Designing a minibinder against bacterial ribosomal protein uL23

Bacterial uL23, a protein of the large ribosomal subunit, presents a surface on which nonpolar side chains lie among charged and polar ones. A binder must cover such a surface closely without stripping water from polar groups and leaving them unpaired. Here the problem is posed to a helical minibinder of 63 residues.

Target sequence: MEARDVLKRPVITEKSSAAMAEDKYTFDVDTRANKTQVKIAVEEIFDVKVDNVNIINYKPKKKRMGRYQGYTNKKRVAIVKLKEGSIDLFN

Starting binder sequence: SLREELFEEWEAWFLEELRQNYSKEQVRKMKAYRENLARTTSKPSVRRFYLKYIEILQEYLNQ

Predicted complex (target, then binder):
Amino acid sequence: MEARDVLKRPVITEKSSAAMAEDKYTFDVDTRANKTQVKIAVEEIFDVKVDNVNIINYKPKKKRMGRYQGYTNKKRVAIVKLKEGSIDLFN
Amino acid sequence: SLREELFEEWEAWFLEELRQNYSKEQVRKMKAYRENLARTTSKPSVRRFYLKYIEILQEYLNQ
Repeated sequence: MEARDVLKRPVITEKSSAAMAEDKYTFDVDTRANKTQVKIAVEEIFDVKVDNVNIINYKPKKKRMGRYQGYTNKKRVAIVKLKEGSIDLFN
Repeated sequence: SLREELFEEWEAWFLEELRQNYSKEQVRKMKAYRENLARTTSKPSVRRFYLKYIEILQEYLNQ
């Protein structure tokens, strides 16, 4: 699985923004991605050294969509702590 | 680059979320929160991130 297939997008919330002060960066990742694949992808894309990766899985939830009842998609979120370097998401 | 592509995808998604789900007053509060974080952080890279985030919100508010 290629690096661009692993990382979907950065997650930027009040909590994840504050975590950047502790060198932690949060990403939506492919639901099949494991910690090692995420580490490799982040190091390759951003030229940084990753200390560790924590994976959070969000289960599908029931959701009403107008007149239709269904489920939200599964989400896999990775919190990546850097050992060296920093990620400049905008530069 | 792949990094730039990820950011561009995120920015497009983020602007659409703002348009659909937040009033301009709520966006001003989001901006003010990040202004406080930028003021208080000691890490230059984190400050640069917050300042860019604030810039995106301000450009949105100017529309």

All structures described here are modeled, and every effect on binding is a prediction drawn from them rather than a measurement. Each mutant is made from, and compared with, the best design so far, called the reference. Changes are always in the binder, and target residues are identified as such.

The first mutant combines Tyr33Phe in helix 2 with Phe49Thr in helix 3. The starting design cannot be placed reliably on the target, so neither old residue has assignable contacts. The mutant ranks better and becomes the reference. Phe33 now rests on target Glu14, while Thr49 lies against target Met20, Leu89 and Phe90 and hydrogen-bonds to the Leu89 backbone. Threonine plausibly suits this mixture of nonpolar side chains and exposed backbone, although this comparison cannot separate the two changes.

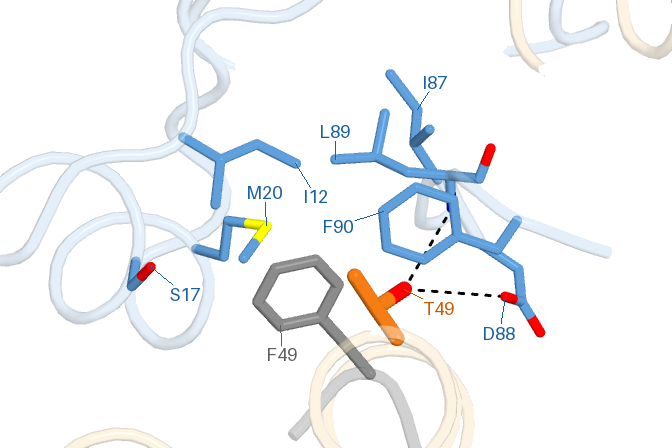
Phe49Thr beside target Met20, Leu89 and Phe90, with the old side chain gray, the new one orange and target residues blue. The close-ups each come from a single predicted structure, whose polar contacts are dashed; some don't hold up in repeat predictions, and the text doesn't count them.

Leu2Ala and Leu37Ile alter two leucines, the first touching target Arg4 and Ile45, the second target Ser17 and Ala18. Predicted affinity falls, and the binder loses its defined placement. Either the shorter alanine or the branching of isoleucine close to the helix backbone could be responsible.

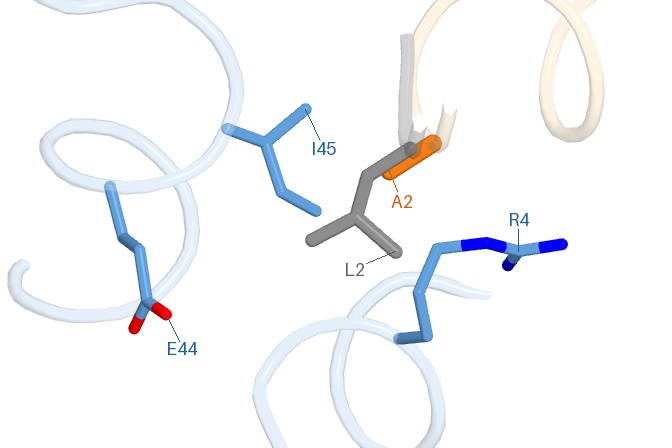
Leu2Ala near target Arg4, Glu44 and Ile45.

The next mutant pairs Glu5Gln, at a residue that grazes target Arg4, with Val46Met, at one that contacts target Met20. It scores below the reference and yields no dependable complex. Methionine may be too long for the space valine occupies, or the lost negative charge may matter.

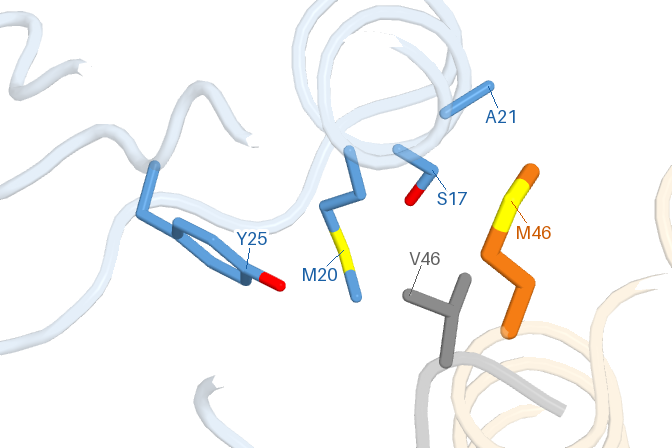
Val46Met near target Met20, Ala21 and Tyr25.

Thr49Phe restores the original residue where threonine meets target Met20, Leu89 and Phe90. The calculation disfavors it, and the binding arrangement becomes uncertain again. Threonine therefore contributes in this background, perhaps through its backbone hydrogen bond or because it fits more easily among its neighbors.

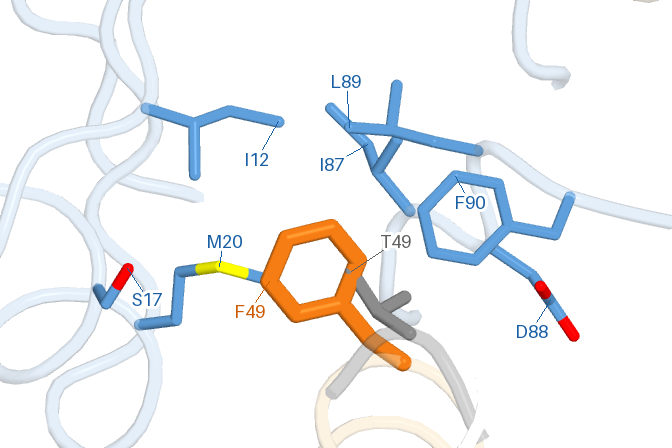
Thr49Phe beside target Met20, Leu89 and Phe90.

Leu6Tyr enlarges a residue lying against target Arg4, Pro10 and Phe46, and Arg48Met replaces the salt-bridge partner of target Asp88. This mutant ranks worse. Tyr6 reaches target Leu7, Lys8, Arg9, Pro10 and Phe46, whereas Met48 only brushes Asp88. Binder Arg3 also moves its hydrogen bond from the backbone of target Phe46 to that of Asp88. The wider reach of tyrosine may fail to repay the lost ion pair, or may itself be unhelpful.

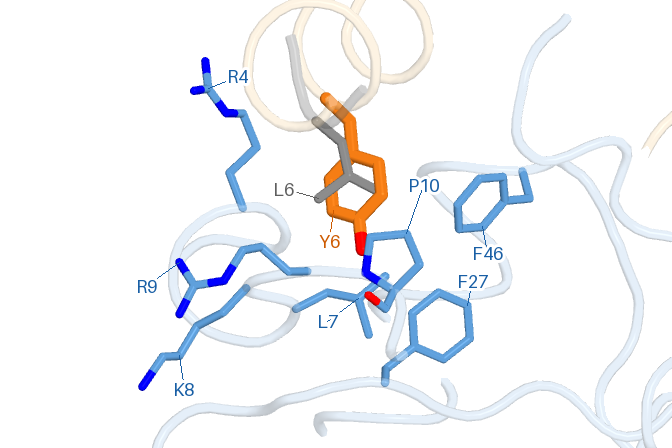
Leu6Tyr among target Arg4, Leu7, Lys8, Arg9, Pro10 and Phe46.

Leu2Ala is then made alone, shortening the side chain that touches target Arg4 and Ile45. Predicted affinity is essentially unchanged, and the reference keeps leucine. Alanine still reaches both partners, which suggests that the earlier loss came from Leu37Ile or from the combination.

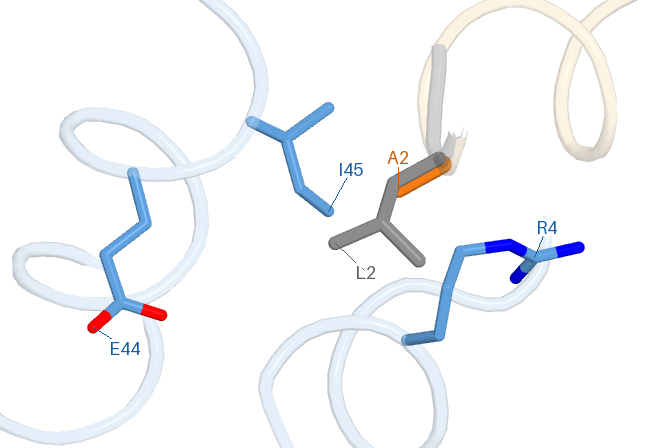
Leu2Ala beside target Arg4 and Ile45.

Leu37Gln introduces an amide where leucine covers target Ser17 and Ala18. The mutant is expected to be a weaker binder, and its position on the target is unresolved. Taken with the isoleucine mutant, this suggests that both the nonpolar character and the shape of leucine suit this patch.

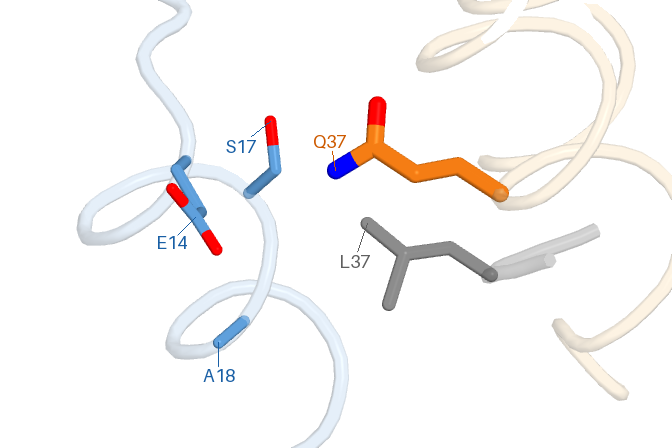
Leu37Gln near target Glu14, Ser17 and Ala18.

Thr49Phe returns with Tyr53Phe, joining the position facing target Met20, Leu89 and Phe90 to one that touches target Ile12. The pair scores level with the reference and is not retained. Phe49 contacts all four of these target residues but lacks the backbone hydrogen bond, and Phe53 contacts Ile12 and Phe90. Removing the hydroxyl one helical turn away apparently offsets the cost of Phe49, so position 49 can accept a ring in some contexts.

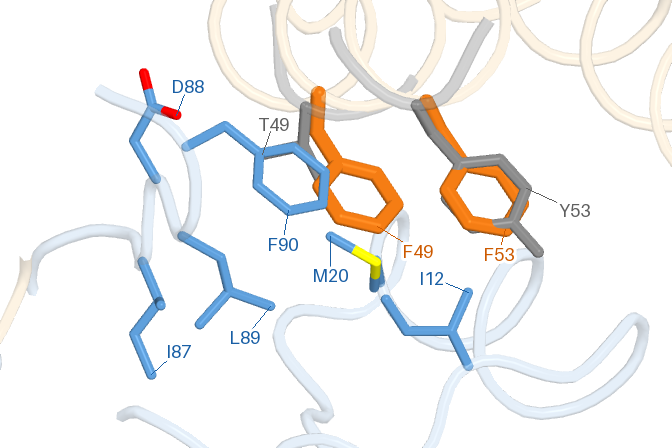
Thr49Phe and Tyr53Phe against target Ile12, Met20, Leu89 and Phe90.

In helix 1, Trp10Phe shrinks a ring that contacts target Arg9, Pro10, Ile12 and Phe90, while Glu11Arg reverses a charge with no consistent target partner. Predicted affinity rises, and both changes enter the reference. Phe10 keeps those partners except Arg9. Elsewhere, binder Leu6 leaves target Pro10 and binder Thr49 loses its hydrogen bond. These contacts do not explain the gain, and neither change can be credited alone.

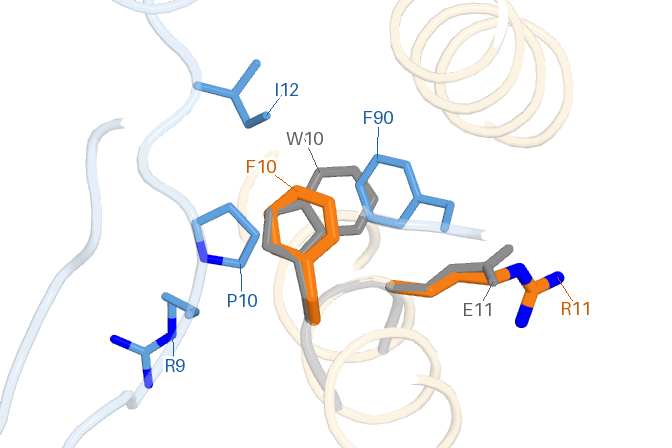
Trp10Phe and Glu11Arg with target Arg9, Pro10, Ile12 and Phe90.

Trp13His replaces the indole that lies against target Arg9. The mutant ranks far worse, with no reliable docked structure. A broad aromatic face can stack against arginine, and the smaller, more polar histidine is probably a poor substitute.

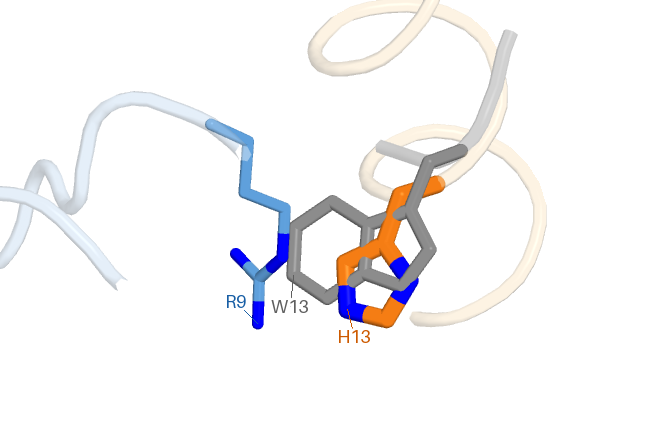
Trp13His beside target Arg9.

Phe33Val removes the ring resting on target Glu14. Predicted affinity falls steeply, and the model no longer settles on a binding mode. Valine may be too short to cover the aliphatic part of the glutamate, and it is also a relatively poor helix former.

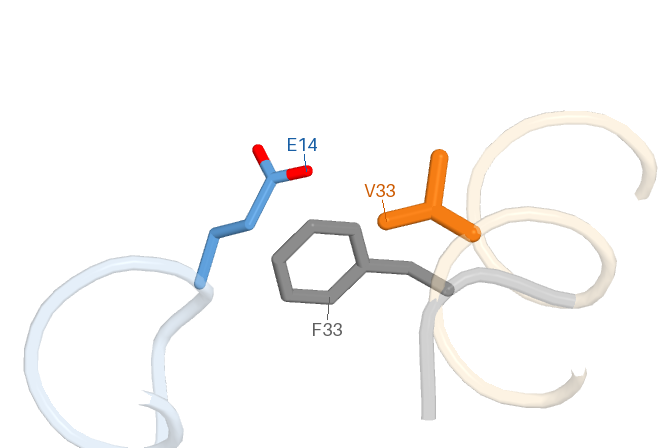
Phe33Val beside target Glu14.

Leu2Tyr and Trp13Glu alter the contacts with target Arg4 and Ile45 and with target Arg9, respectively. The calculation strongly disfavors the pair and cannot place the binder with confidence. Glutamate could in principle pair with arginine, but this result and the histidine mutant both fit a preference for a large ring at position 13. Tyr2 may add a cost of its own.

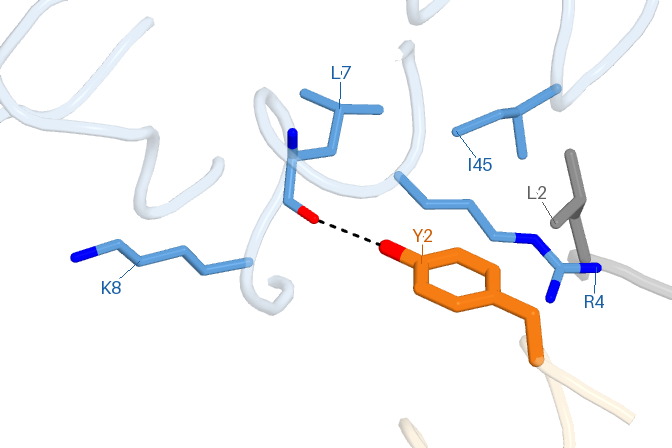
Leu2Tyr near target Arg4, Leu7, Lys8 and Ile45.

Tyr53Leu puts an aliphatic side chain where tyrosine touches target Ile12. It scores above the reference and is carried forward. Leu53 meets both Ile12 and Phe90 of the target, binder Thr49 regains its hydrogen bond to target Leu89, and binder Arg3 gains contact with target Ile45. As the Phe53 mutant also suggests, a wholly nonpolar residue here may let helix 3 seat better.

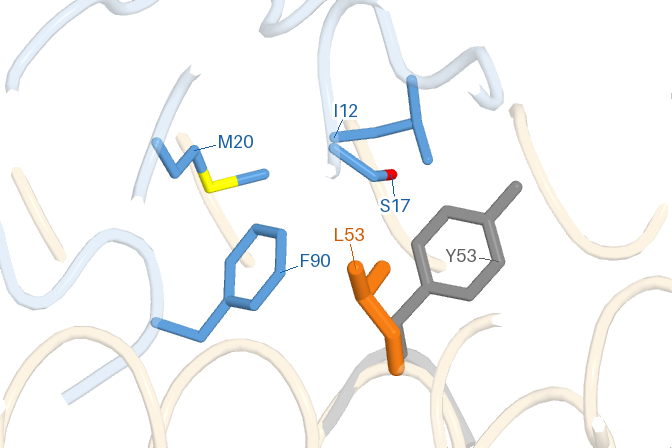
Tyr53Leu among target Ile12, Ser17, Met20 and Phe90.

Leu6Glu charges a position facing target Arg4 and Phe46, and Tyr50Gln replaces a residue that lies on target Ser17 and hydrogen-bonds to its backbone. The result is expected to be a much weaker binder. Glu6 forms a salt bridge with Arg4, but Gln50 only skims target Ser17 and Met20, and binder Leu2 and Arg3 both lose contact with target Ile45. The new ion pair seems a poor exchange for close packing on two helices.

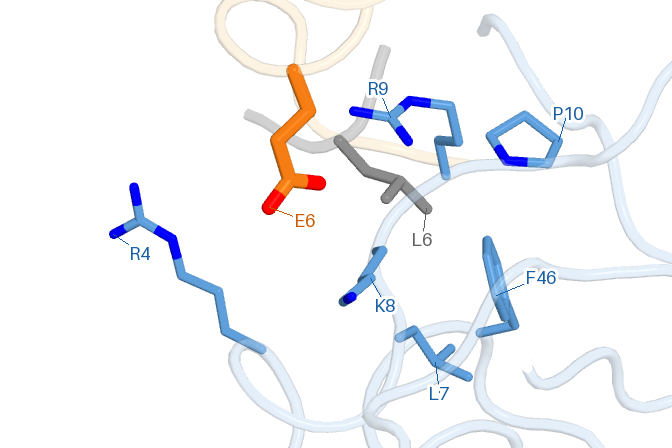
Leu6Glu near target Arg4, Pro10 and Phe46.

Arg3Ile changes a residue that lies across target Ile45 and Phe46. The mutant scores far below the reference. Ile3 retains only Phe46, and binder Leu6 loses its own contact with that ring. The length and flexibility of arginine probably help to seat the start of helix 1.

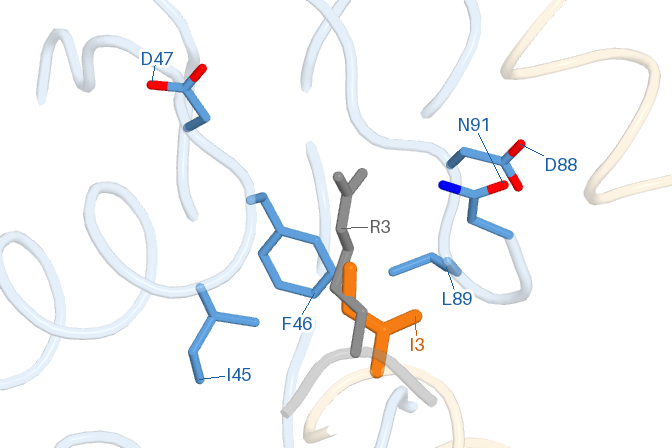
Arg3Ile near target Ile45, Phe46 and Asp47.

Glu5Arg reverses the charge that grazes target Arg4, while Arg48Gly deletes the side chain paired with target Asp88. Predicted affinity falls. Arg5 sits close to the like-charged Arg4, which loses its salt bridge to binder Glu9, and Gly48 scarcely reaches Asp88. A new hydrogen bond from binder Thr49 to target Asp88 does not make up the difference. Poorer charge matching is a likely cause, and glycine may also loosen helix 3.

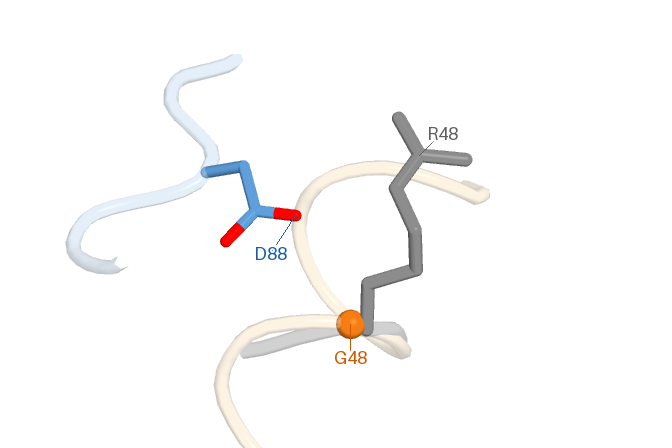
Arg48Gly beside target Asp88.

Arg34His replaces a helix 2 residue that hydrogen-bonds to target Ser17 and to the backbone of target Thr13. The mutant ranks far better and becomes the reference. His34 gives up the Thr13 bond, but keeps a hydrogen bond to Ser17 and now also presses against that serine. A compact ring may provide both interactions with less loss of flexibility than arginine, though the contacts alone hardly account for so large a gain.

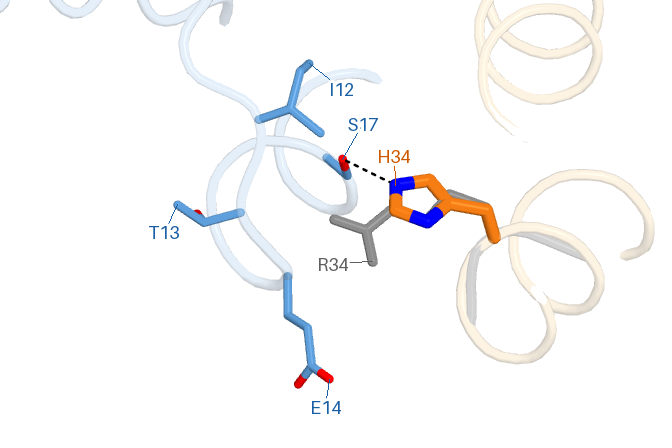
Arg34His near target Thr13, Glu14 and Ser17.

Arg3Met and Phe33Ser alter the residues that cover target Ile45 and Phe46 and target Glu14, respectively. This combination is strongly disfavored. Met3 lies instead against target Asn91, Ser33 still touches Glu14, and binder Leu6 parts from target Arg4 and Phe46. New contacts elsewhere, including binder Phe14 with target Ile12, suggest a shifted binder. Either change could be costly, given the single mutants at these positions.

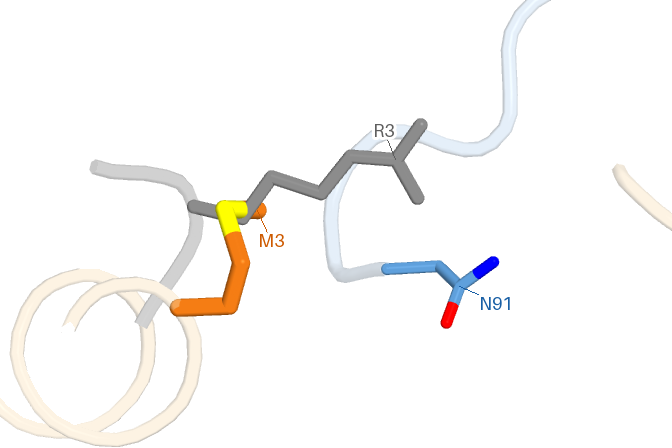
Arg3Met near target Asn91, with the old binder laid onto the new pose.

Phe7Ala trims a ring that contacts target Phe90. The mutant ranks worse. Alanine still touches Phe90, and binder Ile56 joins it there, but binder Leu6 exchanges target Phe46 for Ile45. The larger side chain probably fills this space better and helps to hold helix 1 in position.

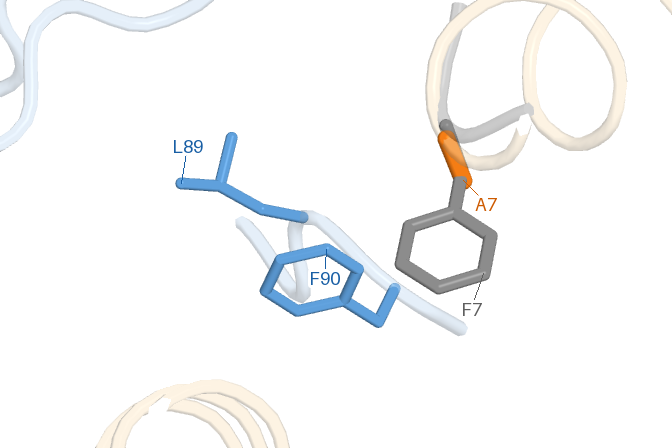
Phe7Ala beside target Leu89 and Phe90.

The best design overall is thus the Arg34His mutant, which also carries Trp10Phe, Glu11Arg, Tyr33Phe, Phe49Thr and Tyr53Leu. It ranks far better than the starting design, and its interface is modeled with confidence.

Final binder sequence: SLREELFEEFRAWFLEELRQNYSKEQVRKMKAFHENLARTTSKPSVRRTYLKLIEILQEYLNQ

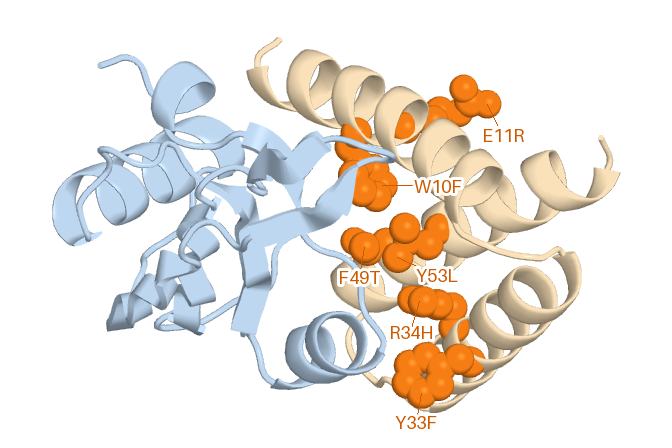
The final complex, with the target pale blue, the binder pale orange and the side chains that differ from the start as orange spheres.

The predictions favor a binder that covers target Pro10, Ile12, Met20 and Phe90 with nonpolar side chains, supplied here by Phe7, Phe10, Val46 and Leu53. Beside these, binder Thr49 combines packing with a hydrogen bond to the target backbone, although phenylalanine is tolerated there when paired with Phe53. Around target Ser17, the preferred arrangement has a compact hydrogen-bonding ring at binder position 34 and leucine at 37, alongside Tyr50. Large aromatic residues are favored at positions 13 and 33, even though they face the charged target residues Arg9 and Glu14. At the edges, the long Arg3 and nonpolar Leu6 of the binder cover target Phe46, while binder Glu9, Lys43 and Arg48 pair with target Arg4, Asp23 and Asp88, respectively.

The predictions disfavor shrinking the rings at binder positions 7, 13 and 33, placing isoleucine at 3 or introducing an amide at 37. With less certainty, because the evidence comes from paired changes, they also argue against a charge at 6, a positive residue at 5, a longer side chain at 46, and the loss of Arg48 or Tyr50.